Minibinder design against Legionella IcmL

An aspartate lay on a strand of the target site, next to a patch of phenylalanine, methionine and alanine side chains. The target was the type IV secretion protein IcmL from Legionella, possibly a single domain of it, and the binder was a helical protein of 87 residues. All structures and binding effects described here were computed, not observed.

Target sequence: MKKLLGTVCLVVSSYAMASTQTNYMFFQSDSQAQLVKNADSSYTLTLQNPPNYLSYFSDRPVRSTGLVSLSEFLKLWTDNSIKDNFKEVPPNVAFAMMPASGKQQNFVAVVSSPHYKNNEVSYKLAIIDKQTIQTGKMTHVDAFFDNIPWNPGGFGHSKE

Starting binder sequence: MSEEEIIKILNQIDSKIEFFLDFLKEGPDESMPVLFRMADRLLNLLEDFIEELKEKGNKEKAKEFKKKYKKKFKEKEKFKKEYEKRQ

Computed backbone of the complex, before any changes:
Amino acid sequence: MKKLLGTVCLVVSSYAMASTQTNYMFFQSDSQAQLVKNADSSYTLTLQNPPNYLSYFSDRPVRSTGLVSLSEFLKLWTDNSIKDNFKEVPPNVAFAMMPASGKQQNFVAVVSSPHYKNNEVSYKLAIIDKQTIQTGKMTHVDAFFDNIPWNPGGFGHSKE
Amino acid sequence: MSEEEIIKILNQIDSKIEFFLDFLKEGPDESMPVLFRMADRLLNLLEDFIEELKEKGNKEKAKEFKKKYKKKFKEKEKFKKEYEKRQ
């Protein structure tokens, strides 16, 4: 039987094997969002009018930086040709955002189930913190994705 | 890559590390392993691009960023040490 700790060991093994691959970190921001708590205690974060591009960095062995389109980024959850894609290994994401209270809230969540419709992108968030998360309207949203090895020659084609 | 492009990248990375240091100062213990990994990746990128700038011959700017790197690395290590004591 595999516990959550066993899952962590498998992720570590995947990272050790994938350390010969290029790993990417993605950065998404938005000025307006809505955060809603779901019945199962997860959250839905909806980014309104999200920018069409995310920035990324990669580290060794291939060091690069550039922009990736939101549509290409969202394929990380559906593209089966990508080993350990975001569907199989949902990313840990560091969030910062400003609730109506005016006190910035920071938390880490496992992100899944992206949905793009009507110039909005939504994510399901499983908060890994014990802290209370404020809901409602959010501004100044920053999301830092870091969890999946990226094969050289995958998406993010700013090499020239 | 031009020196100007490298400096722009260094400023972007430095700004993101500053943001993560605030996270590490106030974040709950459950988030710390993820936050440390992200901060460490950004610090490694910063160090790598500093060396590239130095190789391009701009030793003055490289030295400036190296001071920023050392300060941020030290602050991250302080938070990591405090976290490990609580475990």
């Amino acid at each position: 039987m595999k516990k959550l700790l066993g899952t962590v060991c498998l992720v570590v093994s995947s990272y050790a094997m994938a350390s010969t691959q290029t790993n990417y970190m993605f950065f998404q921001s938005d000025s307006q969002a809505q955060l809603v708590k779901n019945a199962d205690s997860s959250y839905t974060l909806t980014l309104q009018n999200p920018p069409n591009y995310l920035s990324y960095f990669s580290d060794r062995p291939v060091r690069s930086t550039g922009l990736v389109s939101l549509s290409e980024f969202l394929k990380l959850w559906t593209d089966n040709s990508i080993k350990d894609n975001f569907k199989e290994v949902p990313p840990n994401v560091a969030f910062a955002m400003m609730p109506a209270s005016g006190k910035q809230q920071n938390f880490v969540a496992v992100v899944s189930s992206p949905h793009y419709k009507n110039n909005e992108v939504s994510y399901k968030l499983a908060i890994i913190d014990k802290q209370t998360i404020q809901t409602g309207k959010m501004t100044h949203v920053d999301a830092f994705f870091d969890n999946i090895p990226w094969n050289p020659g995958g998406f993010g084609h700013s090499k020239e | 890559m031009s020196e100007e492009e490298i400096i722009k990248i260094l400023n972007q990375i430095d700004s993101k590390i500053e943001f993560f240091l605030d996270f590490l100062k106030e974040g709950p213990d459950e988030s710390m392993p993820v936050l440390f990994r992200m901060a460490d990746r950004l610090l490694n990128l910063l160090e790598d691009f500093i060396e590239e700038l130095k190789e391009k011959g701009n030793k003055e700017k490289a030295k400036e960023f190296k001071k920023k790197y050392k300060k941020k690395f030290k602050e991250k290590e302080k938070f990591k040490k405090e976290y490990e004591k609580r475990q």

The binder laid its first two helices across the site, with Arg37 and Arg41 paired to that aspartate, target Asp146. Mutations below always refer to the binder, and the residues they touched belong to the target. Each design was made from, and compared with, the best one so far, called the parent.

The first design changed Phe49 to Tyr and Lys68 to Ile. Phe49, on helix 2, had rested against Arg63, while Lys68, on helix 3, had no lasting contact. The prediction placed the pair far above the start, making it the parent. Tyr49 kept Arg63 and added a hydrogen bond to Thr65, plausibly through its hydroxyl. Ile68 stayed clear of the target, though an indirect contribution was possible.

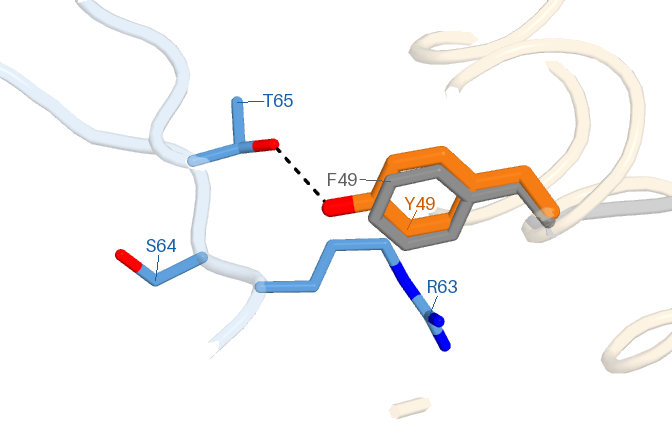
Phe49 to Tyr near Arg63 and Thr65, with the old side chain gray, the new one orange and target residues blue. The close-ups each come from a single predicted structure, whose polar contacts are dashed; the discussion ignores those that don't recur across predictions.

The next design combined Lys16 to Met, Phe19 to Val, Met38 to Asn and Tyr49 to Thr. On helix 1, Lys16 had touched Phe27 and Phe57, and Phe19 had covered Ala94 and Ala96. On helix 2, Met38 had spanned Asn92, Val93, Ala94 and Asp146, and Tyr49 had met Arg63 and Thr65. The computed verdict was greatly reduced binding. Met16 added Phe144, but Val19 reached only Phe144, Asn38 only Met25, and Thr49 hardly anything. The shorter side chains probably left the surface poorly covered.

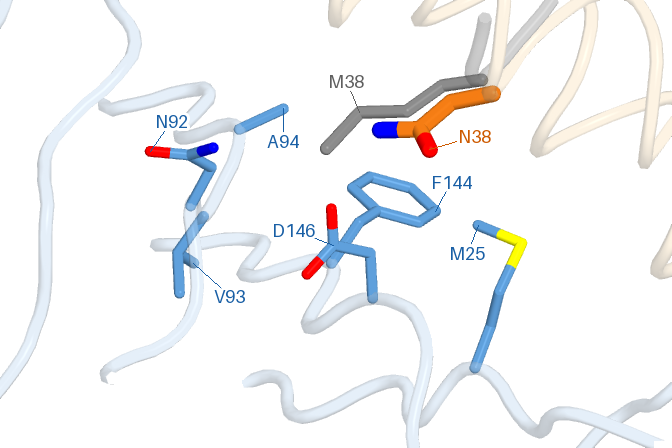
Met38 to Asn among target Met25, Asn92, Ala94 and Asp146.

Met38 to Trp was then paired with Arg41 to Trp. Met38 had lain over Asn92 and Ala94. Arg41 had formed salt bridges with Asp59 and Asp146, hydrogen bonded to the Asn23 backbone and leaned on Met25. If these mutations were made, binding would probably be severely compromised. No reliable pose emerged, so crowding and lost charge pairing were only possible explanations.

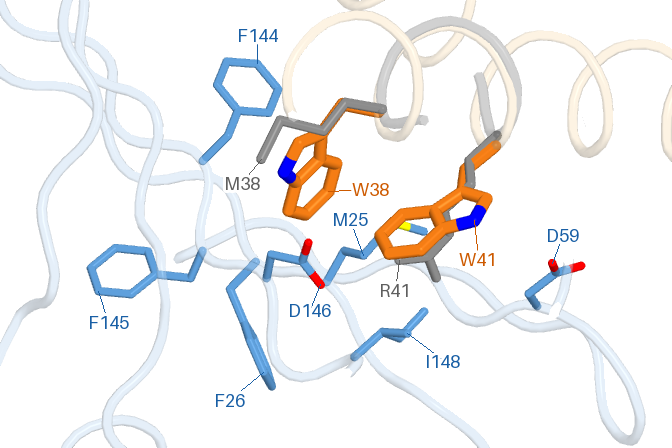
Arg41 to Trp and Met38 to Trp near target Met25, Asp59, Phe144 and Asp146.

Gln12 to Ala and Val34 to Ile followed. Gln12, on helix 1, had grazed Phe57, and Val34, on helix 2, had touched Asn92. The pair was predicted to be unfavorable for binding. Ala12 still grazed Phe57 and Ile34 added Val108. Binder Glu30 stopped packing on Asp129 but stayed near its like charge. That repulsion may have mattered, but the contacts gave no clear explanation.

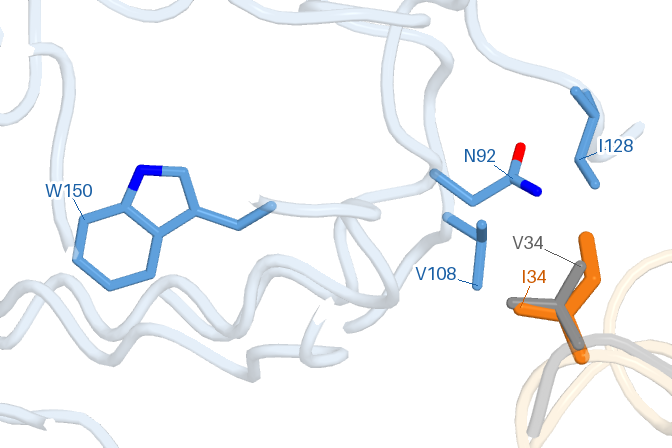
Val34 to Ile beside target Asn92, Val108 and Ile128.

Another design changed Ile9 to Leu and Tyr49 to His. Both old residues had contacted Thr65, Ile9 from helix 1, and Tyr49 had also touched Arg63. In the modelling, the pair appeared to compromise binding badly. Leu9 kept its contact, whereas His49 lost the hydrogen bond and only brushed Arg63, suggesting that the smaller ring fell short.

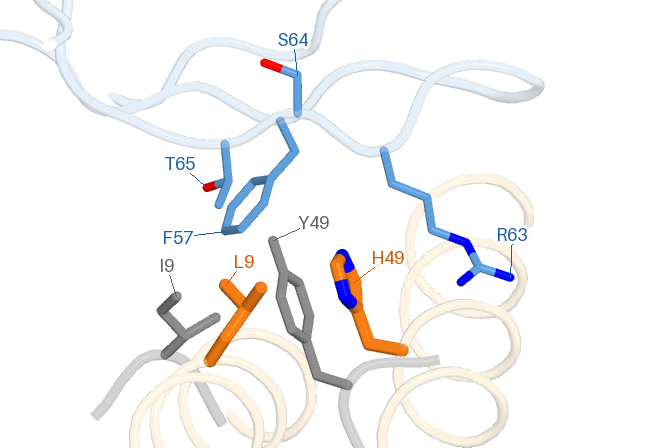
Tyr49 to His and Ile9 to Leu near target Arg63 and Thr65.

Val34 to Tyr came with Arg41 to Met. Val34 had sat on Asn92, and Arg41 between Asp59 and Asp146. The prediction put this design far below the parent, and its placement on the target was uncertain. Methionine offers length without the charge needed to pair with aspartates, although the bulky tyrosine could also have been responsible.

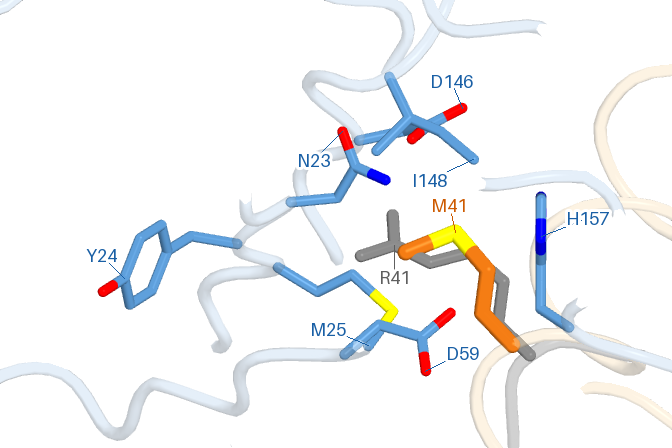
Arg41 to Met near target Asn23, Met25, Asp59 and Asp146.

Arg37 to Phe was combined with Tyr49 to Phe. Arg37, on helix 2, had paired with Asp146 and touched Ile148, and Tyr49 had bonded to Thr65. The modelled verdict was much weaker binding. Phe37 kept only Ile148, and Phe49 barely reached Arg63. Both polar links were gone, and either loss could have been costly.

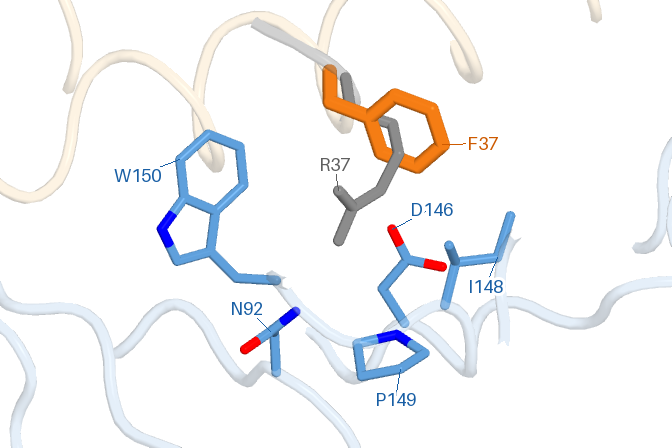
Arg37 to Phe beside target Asp146 and Ile148.

Next came Ile9 to Tyr and Leu45 to Ile. Ile9 had touched Thr65, and Leu45, on helix 2, had nestled against Phe57, Asp59 and Arg63. With these mutations, binding would probably be compromised. Tyr9 added Phe57, and Ile45 traded Arg63 for Ser58. Branching close to the backbone may have suited position 45 less well, but the contacts did not settle the cause.

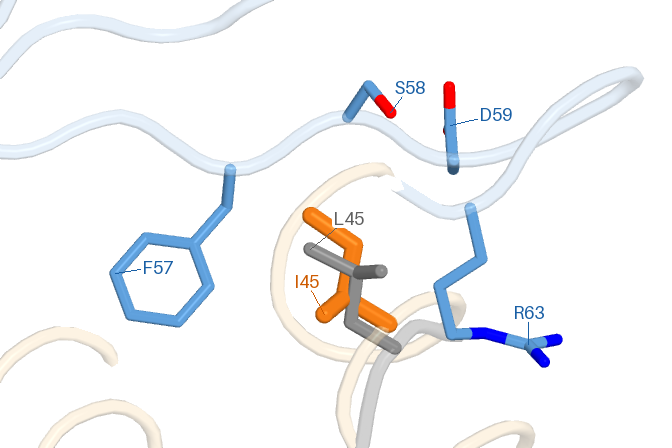
Leu45 to Ile among target Phe57, Ser58, Asp59 and Arg63.

One design carried Phe20 to His, Arg37 to Met, Met38 to Leu and Asp48 to Asn. Phe20, on helix 1, had covered Ala94 and Phe144. Arg37 and Met38 had both met Asp146, and Asp48, on helix 2, had touched Arg63. The set was computed to be highly unfavorable, and yielded no trustworthy pose. Removing two charges and putting a polar ring on a hydrophobic patch could each have contributed.

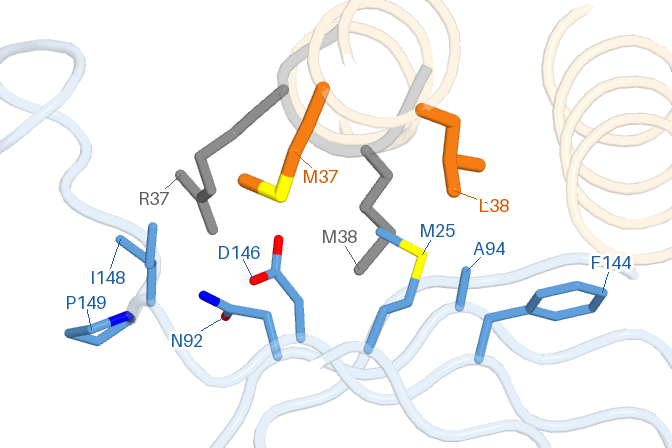
Arg37 to Met and Met38 to Leu, laid onto the parent's pose, near target Asn92, Ala94 and Asp146.

Phe19 to Tyr was tried with Arg41 to Gln. Phe19 had covered Ala94 and Ala96, and Arg41 had bridged the two aspartates. By prediction, the pair appeared to weaken binding sharply. The model could not place the binder with confidence. Glutamine can donate hydrogen bonds but is shorter and neutral, a likely handicap here, though the effect of Tyr19 could not be separated.

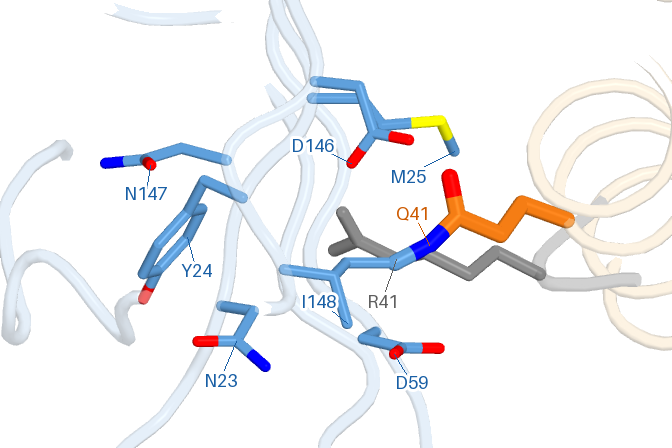
Arg41 to Gln near target Asn23, Asp59 and Asp146.

Phe19 to Asp, Leu35 to Lys, Leu42 to Gln and Tyr49 to Phe were made together. Phe19 had lain on the two alanines, the helix 2 leucines on Val108 and Met25 respectively, and Tyr49 on Arg63 and Thr65. The calculation placed the design far below the parent. The binder shifted, with Lys35 still on Val108, Gln42 on Phe144 and Phe49 on Thr65. Asp19 sat near Asp142, so repulsion probably compounded the loss of hydrophobic surface.

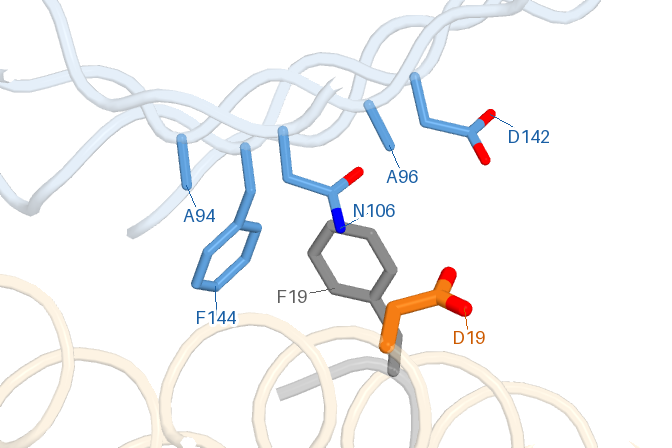
Phe19 to Asp near target Ala94, Ala96, Asp142 and Phe144.

A further design changed Arg41 to Phe, Leu42 to Val, Leu45 to Val and Tyr49 to Glu. This stretch of helix 2 had contacted Asp146, Met25, Phe57 through Asp59 and Arg63, and Thr65. The predicted verdict was heavily reduced binding. Phe41 packed broadly, from Asn23 to Asp59 and Asn147, Val42 kept Met25, Val45 kept only Phe57, and Glu49 paired with Lys159. The new contacts apparently could not replace the arginine's salt bridges and the reach of the larger side chains.

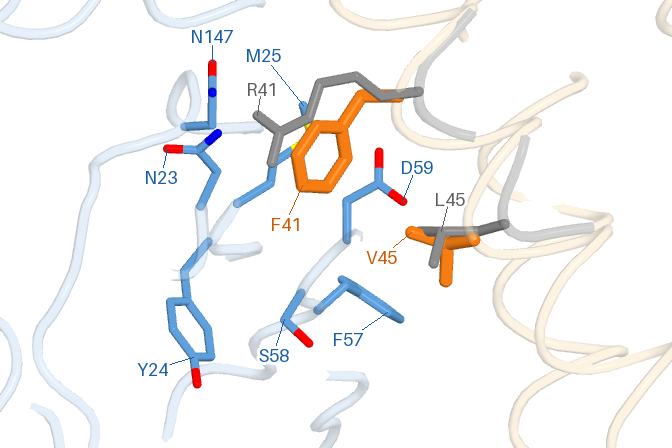
Arg41 to Phe and Leu45 to Val near target Met25, Phe57 and Asp59.

Ser31 to Ala accompanied Arg41 to Tyr. Ser31, early in helix 2, had touched Val108 and hydrogen bonded to Asp129, while Arg41 had paired with Asp59 and Asp146. If both were made, binding would be expected to suffer greatly. No dependable pose was found, perhaps because polar anchors to all of these aspartates were removed at once.

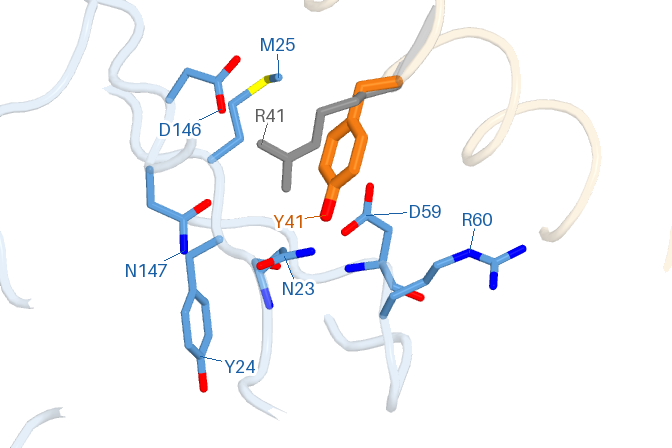
Arg41 to Tyr, laid onto the parent's pose, near target Asn23, Asp59 and Asp146.

Phe23 to Gln was then joined with Val34 to Ile. Phe23, on helix 1, had touched Ala94, Asn106 and Phe107, and Val34 had touched Asn92. The pair was predicted to be favorable for binding and became the parent. Gln23 kept Asn106 and hydrogen bonded to the Phe95 backbone, while Ile34 added Val108. Since Ile34 had also appeared in a weaker design, Gln23 was the likelier source of the gain, though neither was tested alone.

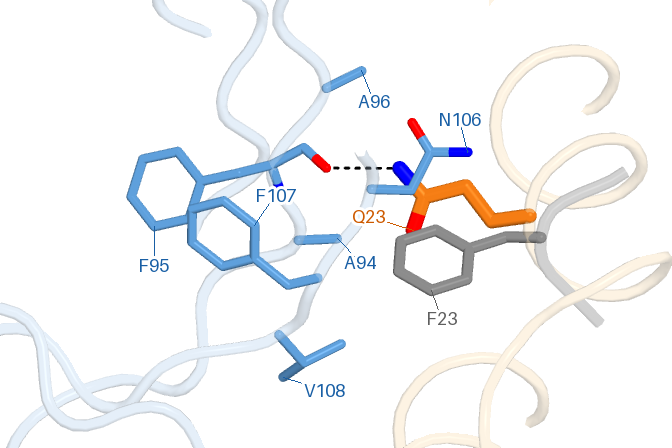
Phe23 to Gln near target Ala94, Phe95, Asn106 and Phe107.

The following design made Ile9 to Ser, Gln23 to Leu, Pro28 to Gly and Lys70 to Asp. Ile9 had touched Thr65, Gln23 had met Phe95 and Asn106, and the loop residue Pro28 had rested on Asp129. Lys70, on helix 3, had been clear of the target. In the modelling, the set appeared to boost binding, and it was carried forward. Ser9 hydrogen bonded to Thr65 as Tyr49 lost its own bond there. Leu23 kept only Asn106, Gly28 skimmed Asp129 and Asp70 made no steady contact. Binder Glu30 gained Ile128, possibly through a more flexible loop. The backbone bond at position 23 thus seemed dispensable.

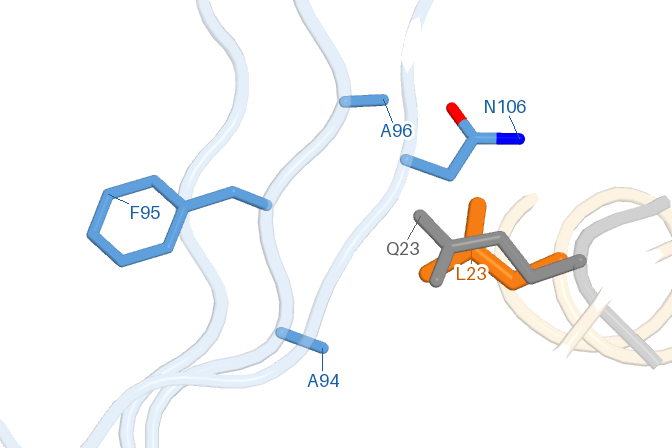
Gln23 to Leu near target Phe95 and Asn106.

Gln12 to Ala, Phe20 to Leu, Gly28 to Pro and Glu51 to Lys were also combined. Gln12 had grazed Phe57 and Thr65, Phe20 had covered Ala94 and Phe144, Gly28 had skimmed Asp129, and Glu51, on helix 2, had no steady partner. The prediction placed this design about level with the parent, which was retained. Ala12 settled on Phe57, Pro28 on Asp129 and Leu20 on Phe144 alone, while Lys51 stayed free. Binder Leu23 picked up Ala94, perhaps offsetting the smaller residue at 20.

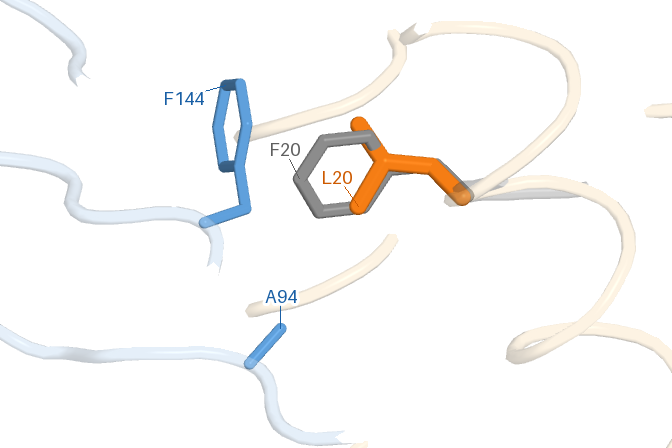
Phe20 to Leu beside target Ala94 and Phe144.

The best design overall carried Ser9, Leu23, Gly28, Ile34, Tyr49, Ile68 and Asp70. It was predicted to bind far better than the start, with a confidently modelled interface.

Final binder sequence: MSEEEIIKSLNQIDSKIEFFLDLLKEGGDESMPILFRMADRLLNLLEDYIEELKEKGNKEKAKEFKKIYDKKFKEKEKFKKEYEKRQ

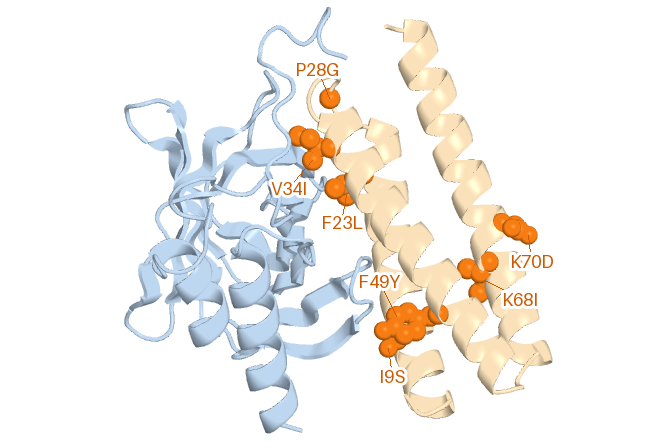
The final complex, with the target pale blue, the binder pale orange and side chains that differ from the start as orange spheres.

Although mutations always came in groups, the predictions consistently favored arginine at binder position 41, facing target Asp59 and Asp146, and at 37, facing Asp146. They favored hydrophobic cover over the target's strands, with Phe19 and Phe or Leu at 20 near Ala94 and Phe144, Met38 on Asn92, and leucines at 35, 42 and 45 on Val108, Met25 and Phe57. At the edges they favored Ser31 toward Asp129, Asp48 toward Arg60 and Arg63, and Tyr49 with a hydrogen bond to Thr65 from either that tyrosine or Ser9. Position 23 accepted Gln or Leu. The predictions argued against neutral replacements for the two arginines, smaller residues at 49, an acid at 19 beside Asp142, and polar side chains in place of the central hydrophobic ones.